Side-chain replacements in a minibinder against a Solobacterium flavin reductase like domain-containing protein

The starting design is a 64-residue minibinder: MRLTVEFVEEMAKGKNAEEMIRFAMYASENADFDDEEEQEGVEYATEIWMARLEEEEEEERRRQ

Its target is a flavin reductase like domain-containing protein from Solobacterium, or possibly one domain of it: MKEINYADLVFHPTNMLANEWMIVCAGNQDIGYNGMTVSWGHFGSIWGYDGKHNLPTILVYIRPSRYTLGFMEKEEYFTVNLLPQSQKKALAIFGSKSGRDCDKFKEANVTPGFTDHTTYIKESKYVFVCKKLYTGDLNEEGFNVPAIVEDCYPNKDFHCFFVGEIVKVLQAEDGE

The two are predicted to dock like this:
């Protein structure tokens, strides 16, 4: 994979999340690593620090019952991985199994890569390497549409969310 | 509604592979993975999707 500039990408973020889906990965070789498929999230622009402004960001949502949450809470970096459509089976495995019970990378026949103290999927079309900026929780009192709580949170298991600054983008190299 | 194997089986009726993977992703996003029955339901939805995808790909190869 080679590094590219995020500003050179032209894409449809809602389509990528809702229809192509992505895999969030965190951890490293020292503490272990894991990932999970997501179809909810945001690509955005927010905040600034150290002379940077309007940071390119990804917001990801993780339910409290997912094994990946612990990695996301502890780690400074995470990745968001867009896989080619030929890897739909990998998306299904990362979405349906828990890393508590199996090695999802082996089960999905994908290869872990390591960069910036975090883990990515080598078979990805794009990898967004993110520095965690903010950790939050959705709260019941914030919902202006009660039906969302009834339909998505009947057990009150509101998502945790993480905002990451996109600090590096990796792109698949053709054919090799 | 609880994402049990029985619920998933009912929801899978009449779905093609595309509809089924969308349901499997819905199940993945909504399940409580600390509830063993719901975790099994999500896995079952994924298994159904893979079976239907294989059927559709085989049928498409026969038409070519």
């Amino acid at each position: 994979m080679k590094e590219i500039n995020y500003a050179d990408l032209v894409f449809h973020p809602t389509n990528m999340l809702a229809n192509e889906w992505m895999i969030v990965c965190a951890g490293n070789q020292d503490i272990g690593y894991n990932g999970m498929t997501v179809s909810w999230g945001h690509f955005g622009s927010i905040w600034g620090y150290d002379g940077k402004h309007n940071l390119p960001t990804i917001l990801v949502y993780i339910r409290p019952s997912r094994y990946t949450l612990g990695f996301m809470e502890k780690e400074e970096y995470f990745t968001v991985n867009l896989l080619p459509q030929s890897q739909k089976k990998a998306l299904a495995i990362f979405g349906s199994k828990s890393g508590r019970d199996c090695d999802k990378f082996k089960e999905a026949n994908v290869t872990p890569g390591f960069t910036d103290h975090t883990t990515y999927i080598k078979e990805s079309k794009y990898v967004f390497v993110c520095k965690k900026l903010y950790t939050g929780d959705l709260n019941e009192e914030g919902f202006n549409v009660p039906a969302i709580v009834e339909d998505c949170y009947p057990n009150k298991d509101f998502h945790c969310f993480f905002v990451g600054e996109i600090v590096k983008v990796l792109q698949a190299e053709d054919g090799e | 509604m609880r994402l049990t194997v029985e619920f998933v089986e009912e929801m899978a009726k009449g779905k093609n592979a595309e509809e089924m993977i969308r349901f499997a992703m819905y199940a993945s996003e909504n399940a409580d993975f600390d509830d063993e029955e719901e975790q099994e339901g999500v896995e079952y939805a994924t298994e159904i999707w893979m079976a239907r995808l294989e059927e559709e790909e085989e049928e498409e190869r026969r038409r070519q």

The binder rests on the target through its second and third helices and the loop between them. In helix 2, Ile21 and Met25 lie against target Trp21, Ser28 meets target Gly95, and Glu29 hydrogen-bonds to target Ser39 and Trp40. The loop places Phe33 against target Ser65, Arg66 and Ser96, while helix 3 follows the target from Lys88 to Lys97.

All structures and outcomes here are computed, and none has been tested experimentally. Each round alters the template, meaning the best design so far, and its replacements are discarded unless they yield a new template. Residues belong to the binder unless marked as the target's.

Round 1. What does Glu29→Asp + Phe33→His do?

Prediction: The design ranks lower. Asp29 keeps its hydrogen bond to the side chain of target Ser39 but, probably because it is shorter, loses those to the backbone of target Ser39 and Trp40. His33 gives up the packing on target Ser96. Either loss could matter.

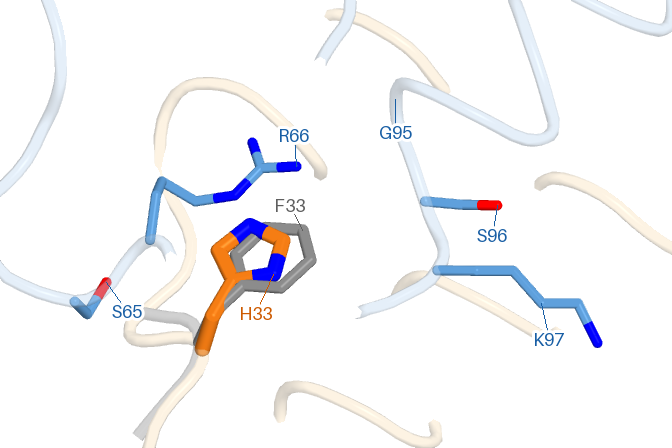
Phe33→His, with the old side chain gray, the new one orange, and target residues including Ser65, Arg66 and Ser96 blue. Dashes in these pictures mark polar contacts in a single prediction; only those that persist from model to model count as bonds in the text.

Round 2. How does Arg22→Tyr + Phe33→Leu fare?

Prediction: Predicted binding is much weaker, and the binder cannot be placed reliably. In the template, Arg22 of helix 2 hydrogen-bonds to target Asn19, and Phe33 offers a flat ring to the target's loops. Tyrosine and leucine may be poor substitutes, but their effects cannot be separated.

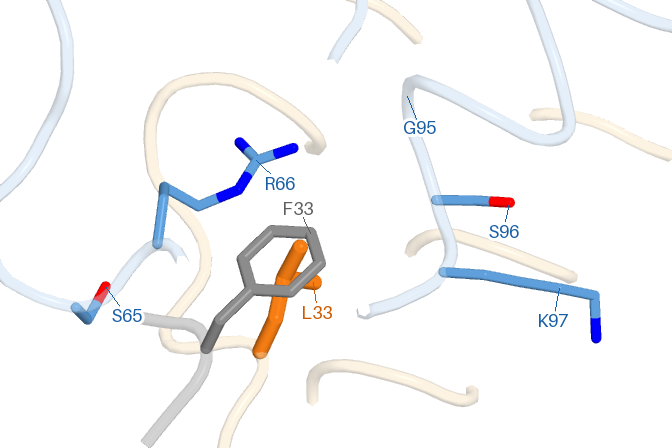
Phe33→Leu beside target Ser65, Arg66 and Ser96.

Round 3. What follows from Ser28→Glu + Trp49→Gln?

Prediction: The pair is computed to be highly unfavorable, leaving the binding arrangement uncertain. Glutamate adds bulk and charge where Ser28 hydrogen-bonds to the backbone of target Gly95. In helix 3, glutamine removes the broad ring that covers target Lys88, Lys89 and Ala92.

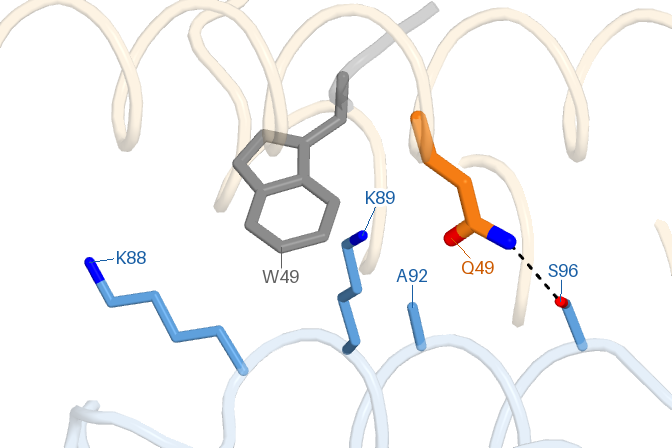
Trp49→Gln with target Lys88, Lys89 and Ala92.

Round 4. What happens with Val42→Ser + Thr46→His, both in helix 3?

Prediction: The variant is inferior by the score. Ser42 only grazes target Ser96, against which valine packs. His46 reaches both Ala92 and Ser96 of the target, but Gln39 loses its hydrogen bond to that serine's backbone. The extra reach apparently does not offset the losses.

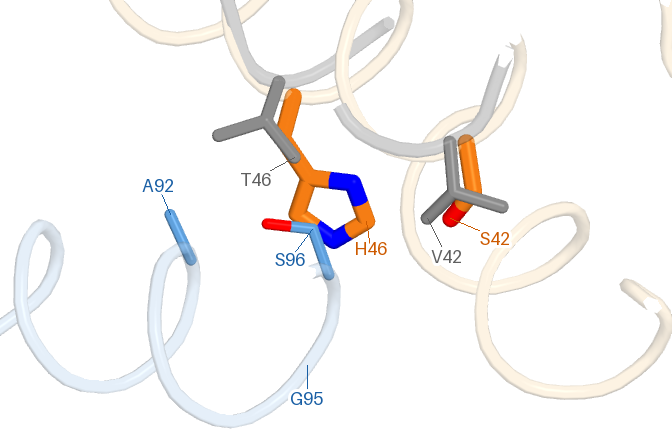
Val42→Ser + Thr46→His facing target Ala92, Gly95 and Ser96.

Round 5. How does Met25→Leu + Asp34→His compare with the template?

Prediction: It ranks lower. Leu25 keeps target Trp21 and Thr37 but lacks methionine's reach to target Val38 and Ser39. In the loop, His34 rests on target Ser65 as aspartate does, while Gln39 again loses its bond to target Ser96.

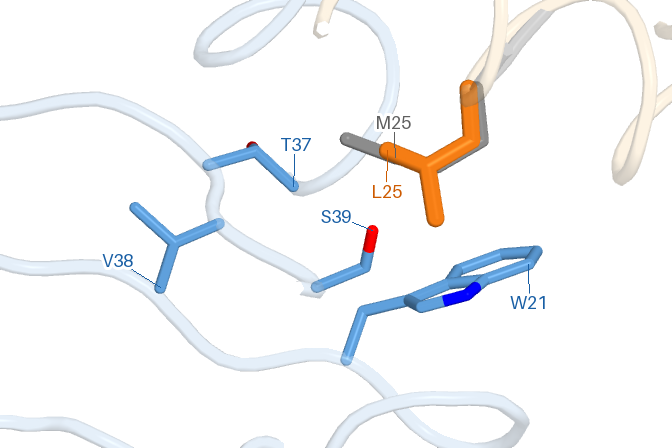
Met25→Leu near target Trp21, Thr37, Val38 and Ser39.

Round 6. What is the effect of Phe33→Tyr + Glu43→Ser?

Prediction: The pair is predicted to impair binding. Tyr33 gains a hydrogen bond to the backbone of target Gly95 but stops packing on target Ser96. In helix 3, the short Ser43 gives up most of glutamate's contact with target Ser96 and Lys97. A new hydrogen bond need not make up for lost packing.

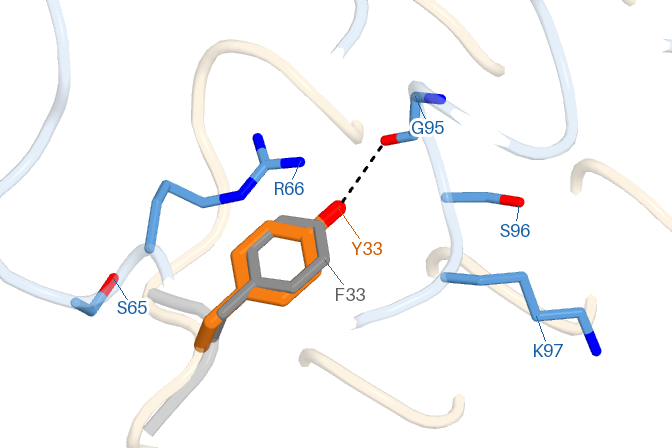
Phe33→Tyr among target Ser65, Arg66, Gly95 and Ser96.

Round 7. Where does Met25→Ile + Asp32→Asn leave the design?

Prediction: It ranks higher and becomes the template. Ile25 packs only on target Trp21, and Asn32 in the loop, like aspartate, just brushes target Ser65. Arg22 now also leans on target Trp21, Gln39 switches its hydrogen bond from target Ser96 to target Asp101, and Ser28 loses its bond to target Gly95. The binder may settle differently, but these contacts do not clearly explain the gain.

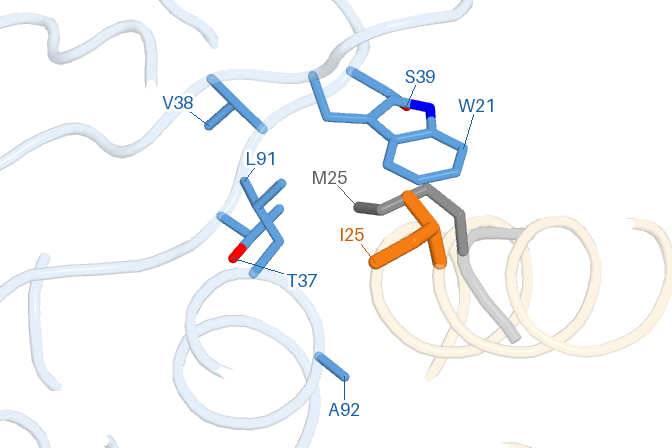
Met25→Ile with target Trp21, Thr37 and Leu91.

Round 8. What comes of Glu18→Tyr + Asp34→Thr?

Prediction: The design ranks far lower, with no dependable model of the complex. In the template, Glu18 of helix 2 forms a salt bridge with target Lys88, which neutral tyrosine cannot reproduce. Threonine may also disturb the loop where Asp34 meets target Ser65.

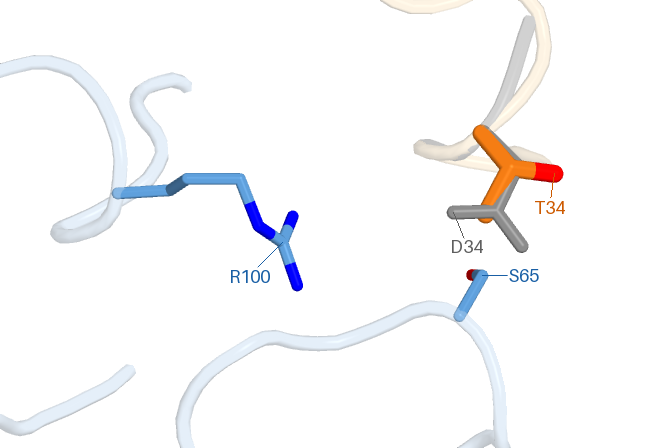
Asp34→Thr near target Ser65 and Arg100.

Round 9. How does the design respond to Ile21→Phe + Val42→Leu?

Prediction: Predicted binding is weaker. Phe21 keeps target Trp21 and Lys88 and adds target Leu91, while Leu42 stays on target Ser96. However, Gln39 loses its bond to target Asp101, and Met50 leaves target Lys89. The larger side chains may nudge helix 3 out of position.

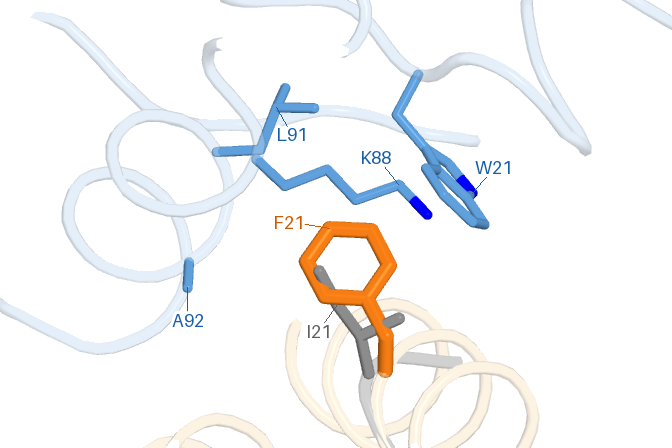
Ile21→Phe beside target Trp21, Lys88 and Leu91.

Round 10. What does Glu29→Lys + Glu43→Asp do?

Prediction: It is predicted to impair binding severely, and no trustworthy placement emerges. The Glu29 carboxylate suits the backbone NH groups of target Ser39 and Trp40, whereas lysine's charged amine cannot accept hydrogen bonds. That is a plausible cause, although shortening Glu43 beside target Lys97 may contribute.

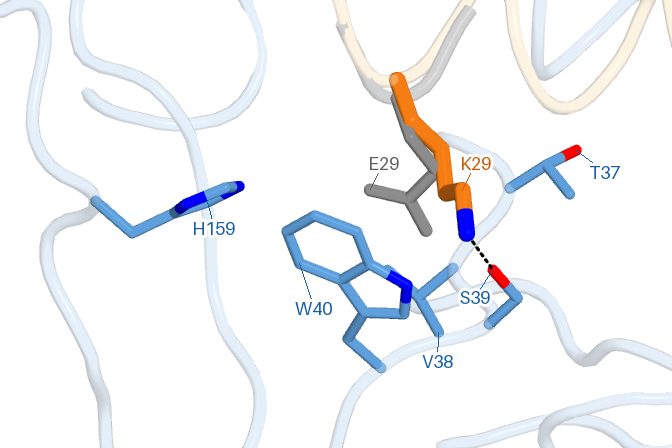
Glu29→Lys with target Val38, Ser39 and Trp40.

Round 11. How does Arg2→Ile, near the binder's N-terminus, fare?

Prediction: It is computed to be favorable and joins the template. Arginine has no lasting contact with the target, whereas Ile2 packs against target Pro154, whose nonpolar ring is a natural partner. Met1 gains a backbone-to-backbone hydrogen bond with target Asp151, suggesting that the terminus becomes an anchor. Ile25 also reaches target Thr37 and Tyr26 meets target Trp40, though Glu43 leaves target Lys97.

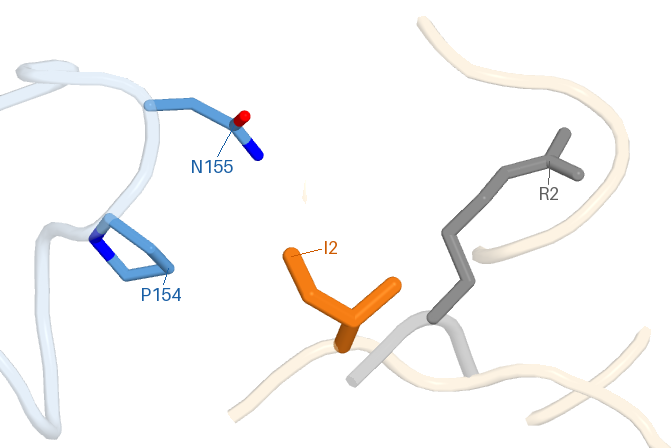
Arg2→Ile next to target Pro154 and Asn155.

Round 12. What happens with Ile25→Met + Asn32→Ser?

Prediction: The result is far inferior by the score. Met25 does not recover its starting contacts with the target's strand, lying instead on target Ala18, Asn19 and Trp21. Ser32 remains peripheral. Ile2, Ile21 and Glu38 lose their contacts with target Pro154, Lys88 and Asn155, respectively, which suggests a shift across the interface.

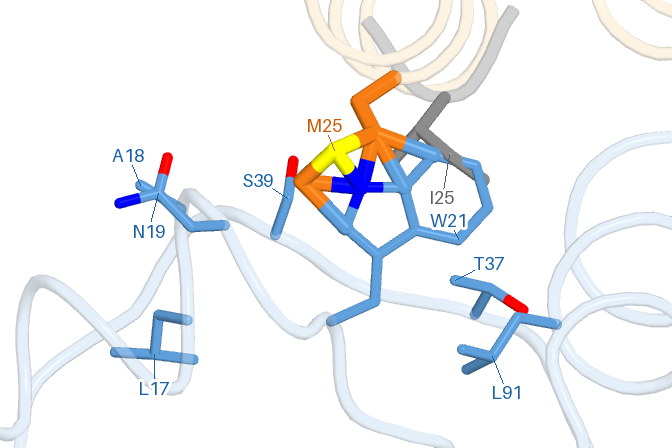
Ile25→Met among target Ala18, Asn19, Trp21 and Thr37.

Round 13. What is the effect of Met1→Leu + Ser28→Thr?

Prediction: Predicted binding is much weaker. Leu1 loses the backbone bond to target Asp151, and Ile2 leaves target Pro154. Thr28 still sits on target Gly95, but Glu18 and Ile21 both disengage from target Lys88. Threonine's extra methyl group may act as a wedge, or the loosened terminus may be responsible.

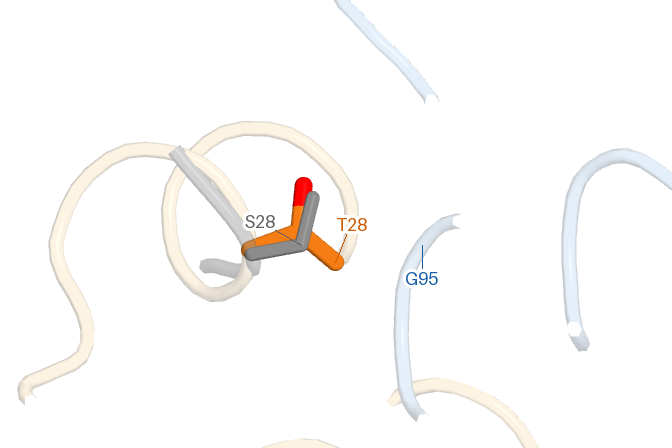
Ser28→Thr beside target Gly95.

Round 14. What follows from Glu18→Asp + Asn30→His, both in helix 2?

Prediction: The pair is predicted to improve binding, and both enter the template. Asp18 preserves the salt bridge with target Lys88. Where asparagine only skims the surface, the His30 ring packs against target Trp40 and Cys152. Phe33 and Glu43 also gain contact with target Lys97. The ring packing is an appealing explanation, but neither replacement is tested alone.

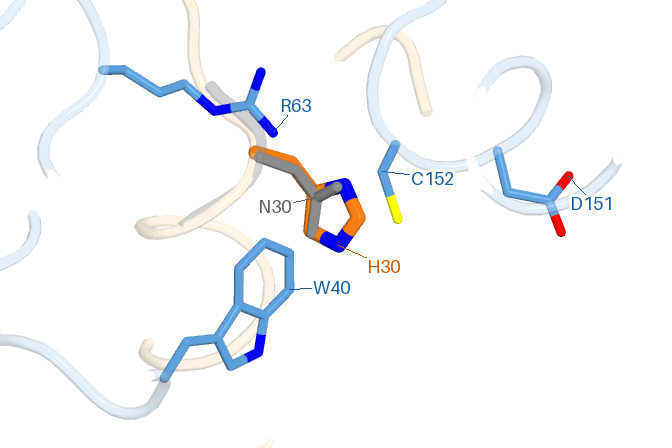
Asn30→His with target Trp40, Arg63, Asp151 and Cys152.

Round 15. How does Ser28→Met + Glu38→Gln compare with the template?

Prediction: It ranks far lower. Met28 extends past target Gly95 to target Thr37, while Gln38 in helix 3 loses glutamate's hydrogen bond to target Asn155. Earlier in helix 2, Asp18 and Ile21 release target Lys88, and Arg22 comes off target Trp21.

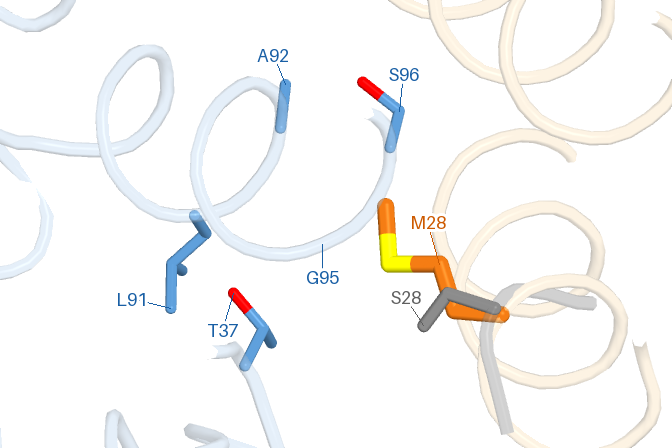
Ser28→Met near target Thr37, Leu91 and Gly95.

Round 16. What does Ser28→Met do by itself?

Prediction: It is computed to be strongly unfavorable. Met28 again reaches target Thr37, but Ile25 loses that contact, and Asp18 and Ile21 again leave target Lys88. Methionine alone is thus enough for a large drop. Glycine lets a helix approach closely, so bulk opposite target Gly95 probably props helix 2 away.

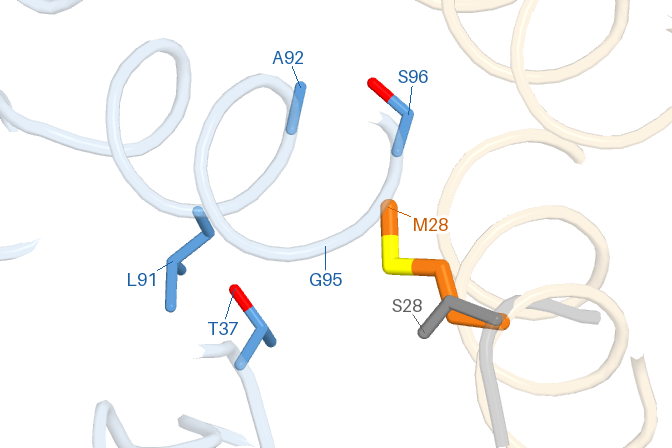
Ser28→Met with target Thr37, Gly95 and Ser96.

Round 17. What comes of Ile25→Leu?

Prediction: The design is far inferior by the score. Leu25 retains target Trp21 and Thr37 but misses target Leu91, and both Phe33 and Glu43 lose target Lys97. Since the two side chains are equal in size, shape is the likely cause: isoleucine branches nearer the backbone and seems to fit this patch better.

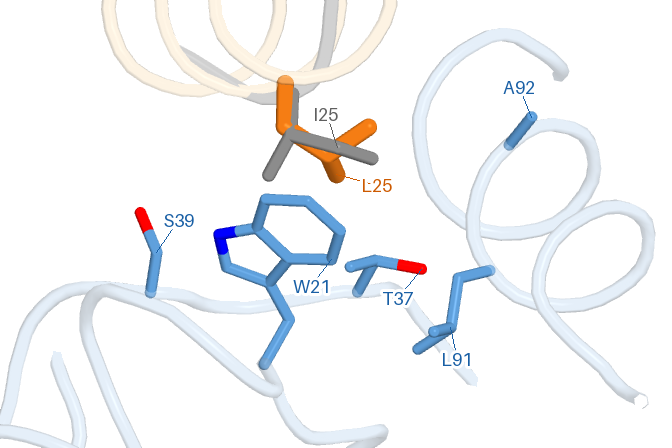
Ile25→Leu among target Trp21, Thr37 and Leu91.

Round 18. How does Tyr26→Arg + Asn32→Ser fare?

Prediction: The variant ranks lower. Tyr26 in helix 2 lightly touches target Trp40, whereas arginine finds no stable partner. Ser32 stays near target Ser65 and Asp157 but no longer brushes target Asn155, and Glu43 leaves target Lys97. These mostly marginal contacts explain little of the decline.

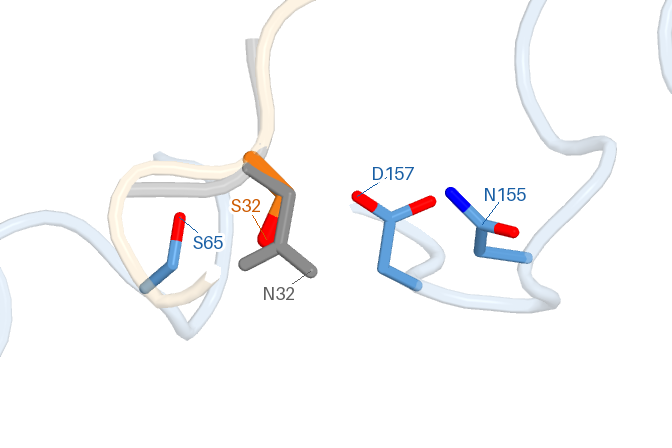
Asn32→Ser near target Ser65, Asn155 and Asp157.

Round 19. What happens with Glu38→Met + Trp49→Asp?

Prediction: Predicted binding is far weaker, and the binder's position is unresolved. Methionine lacks the carboxylate with which Glu38 bonds to target Asn155. Aspartate might seem suited to target Lys88 and Lys89, but tryptophan probably serves by covering their hydrocarbon stems and target Ala92, which a small acid cannot do.

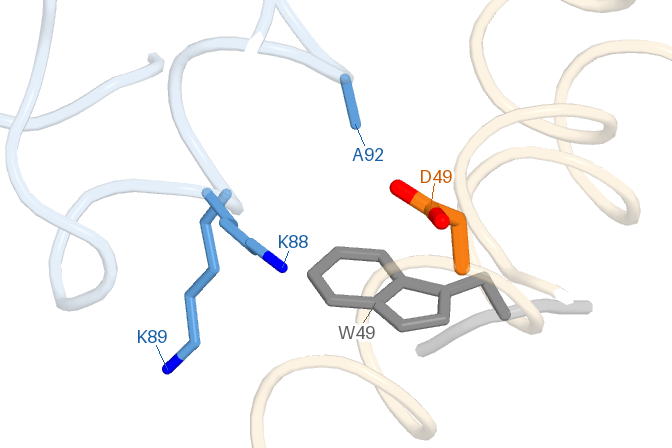
Trp49→Asp facing target Lys88, Lys89 and Ala92.

The best design is the template from round 14, which ranks far higher than the start and carries Arg2→Ile + Glu18→Asp + Met25→Ile + Asn30→His + Asp32→Asn: MILTVEFVEEMAKGKNADEMIRFAIYASEHANFDDEEEQEGVEYATEIWMARLEEEEEEERRRQ

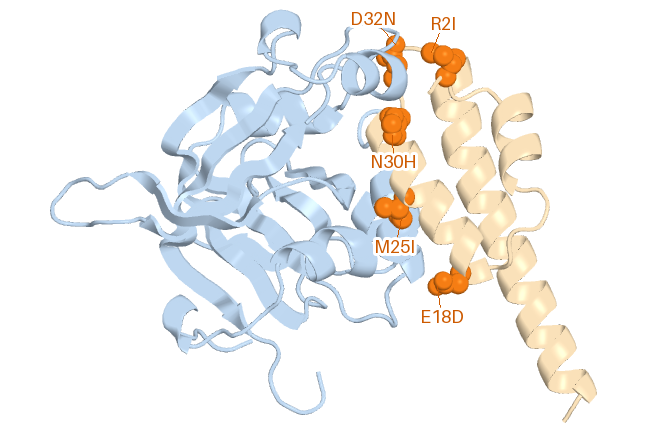
The final complex, with the target pale blue, the binder pale orange, and side chains that differ from the start as orange spheres.

Against this target, the predictions favor a closely fitted helix 2: an acid at 18 for target Lys88, isoleucines at 21 and 25 on target Trp21, a small serine at 28 opposite target Gly95, and glutamate at 29 for the backbone of target Ser39 and Trp40. They also favor a nonpolar residue at 2 on target Pro154, and rings at 30, 33 and 49: histidine by target Trp40, phenylalanine between target Ser65 and Ser96, and tryptophan over target Lys88 and Lys89. Along helix 3, Glu38 and Gln39 supply hydrogen bonds to target Asn155 and Asp101.

The evidence is clearest at positions 2, 25 and 28, where replacements are tested singly; the rest is inferred from pairs and modelled contacts. The predictions argue against added bulk at 28, leucine at 25, a shorter or positive side chain at 29, and smaller polar residues at 49. They tend to favor a new contact only when the rest of the interface stays seated.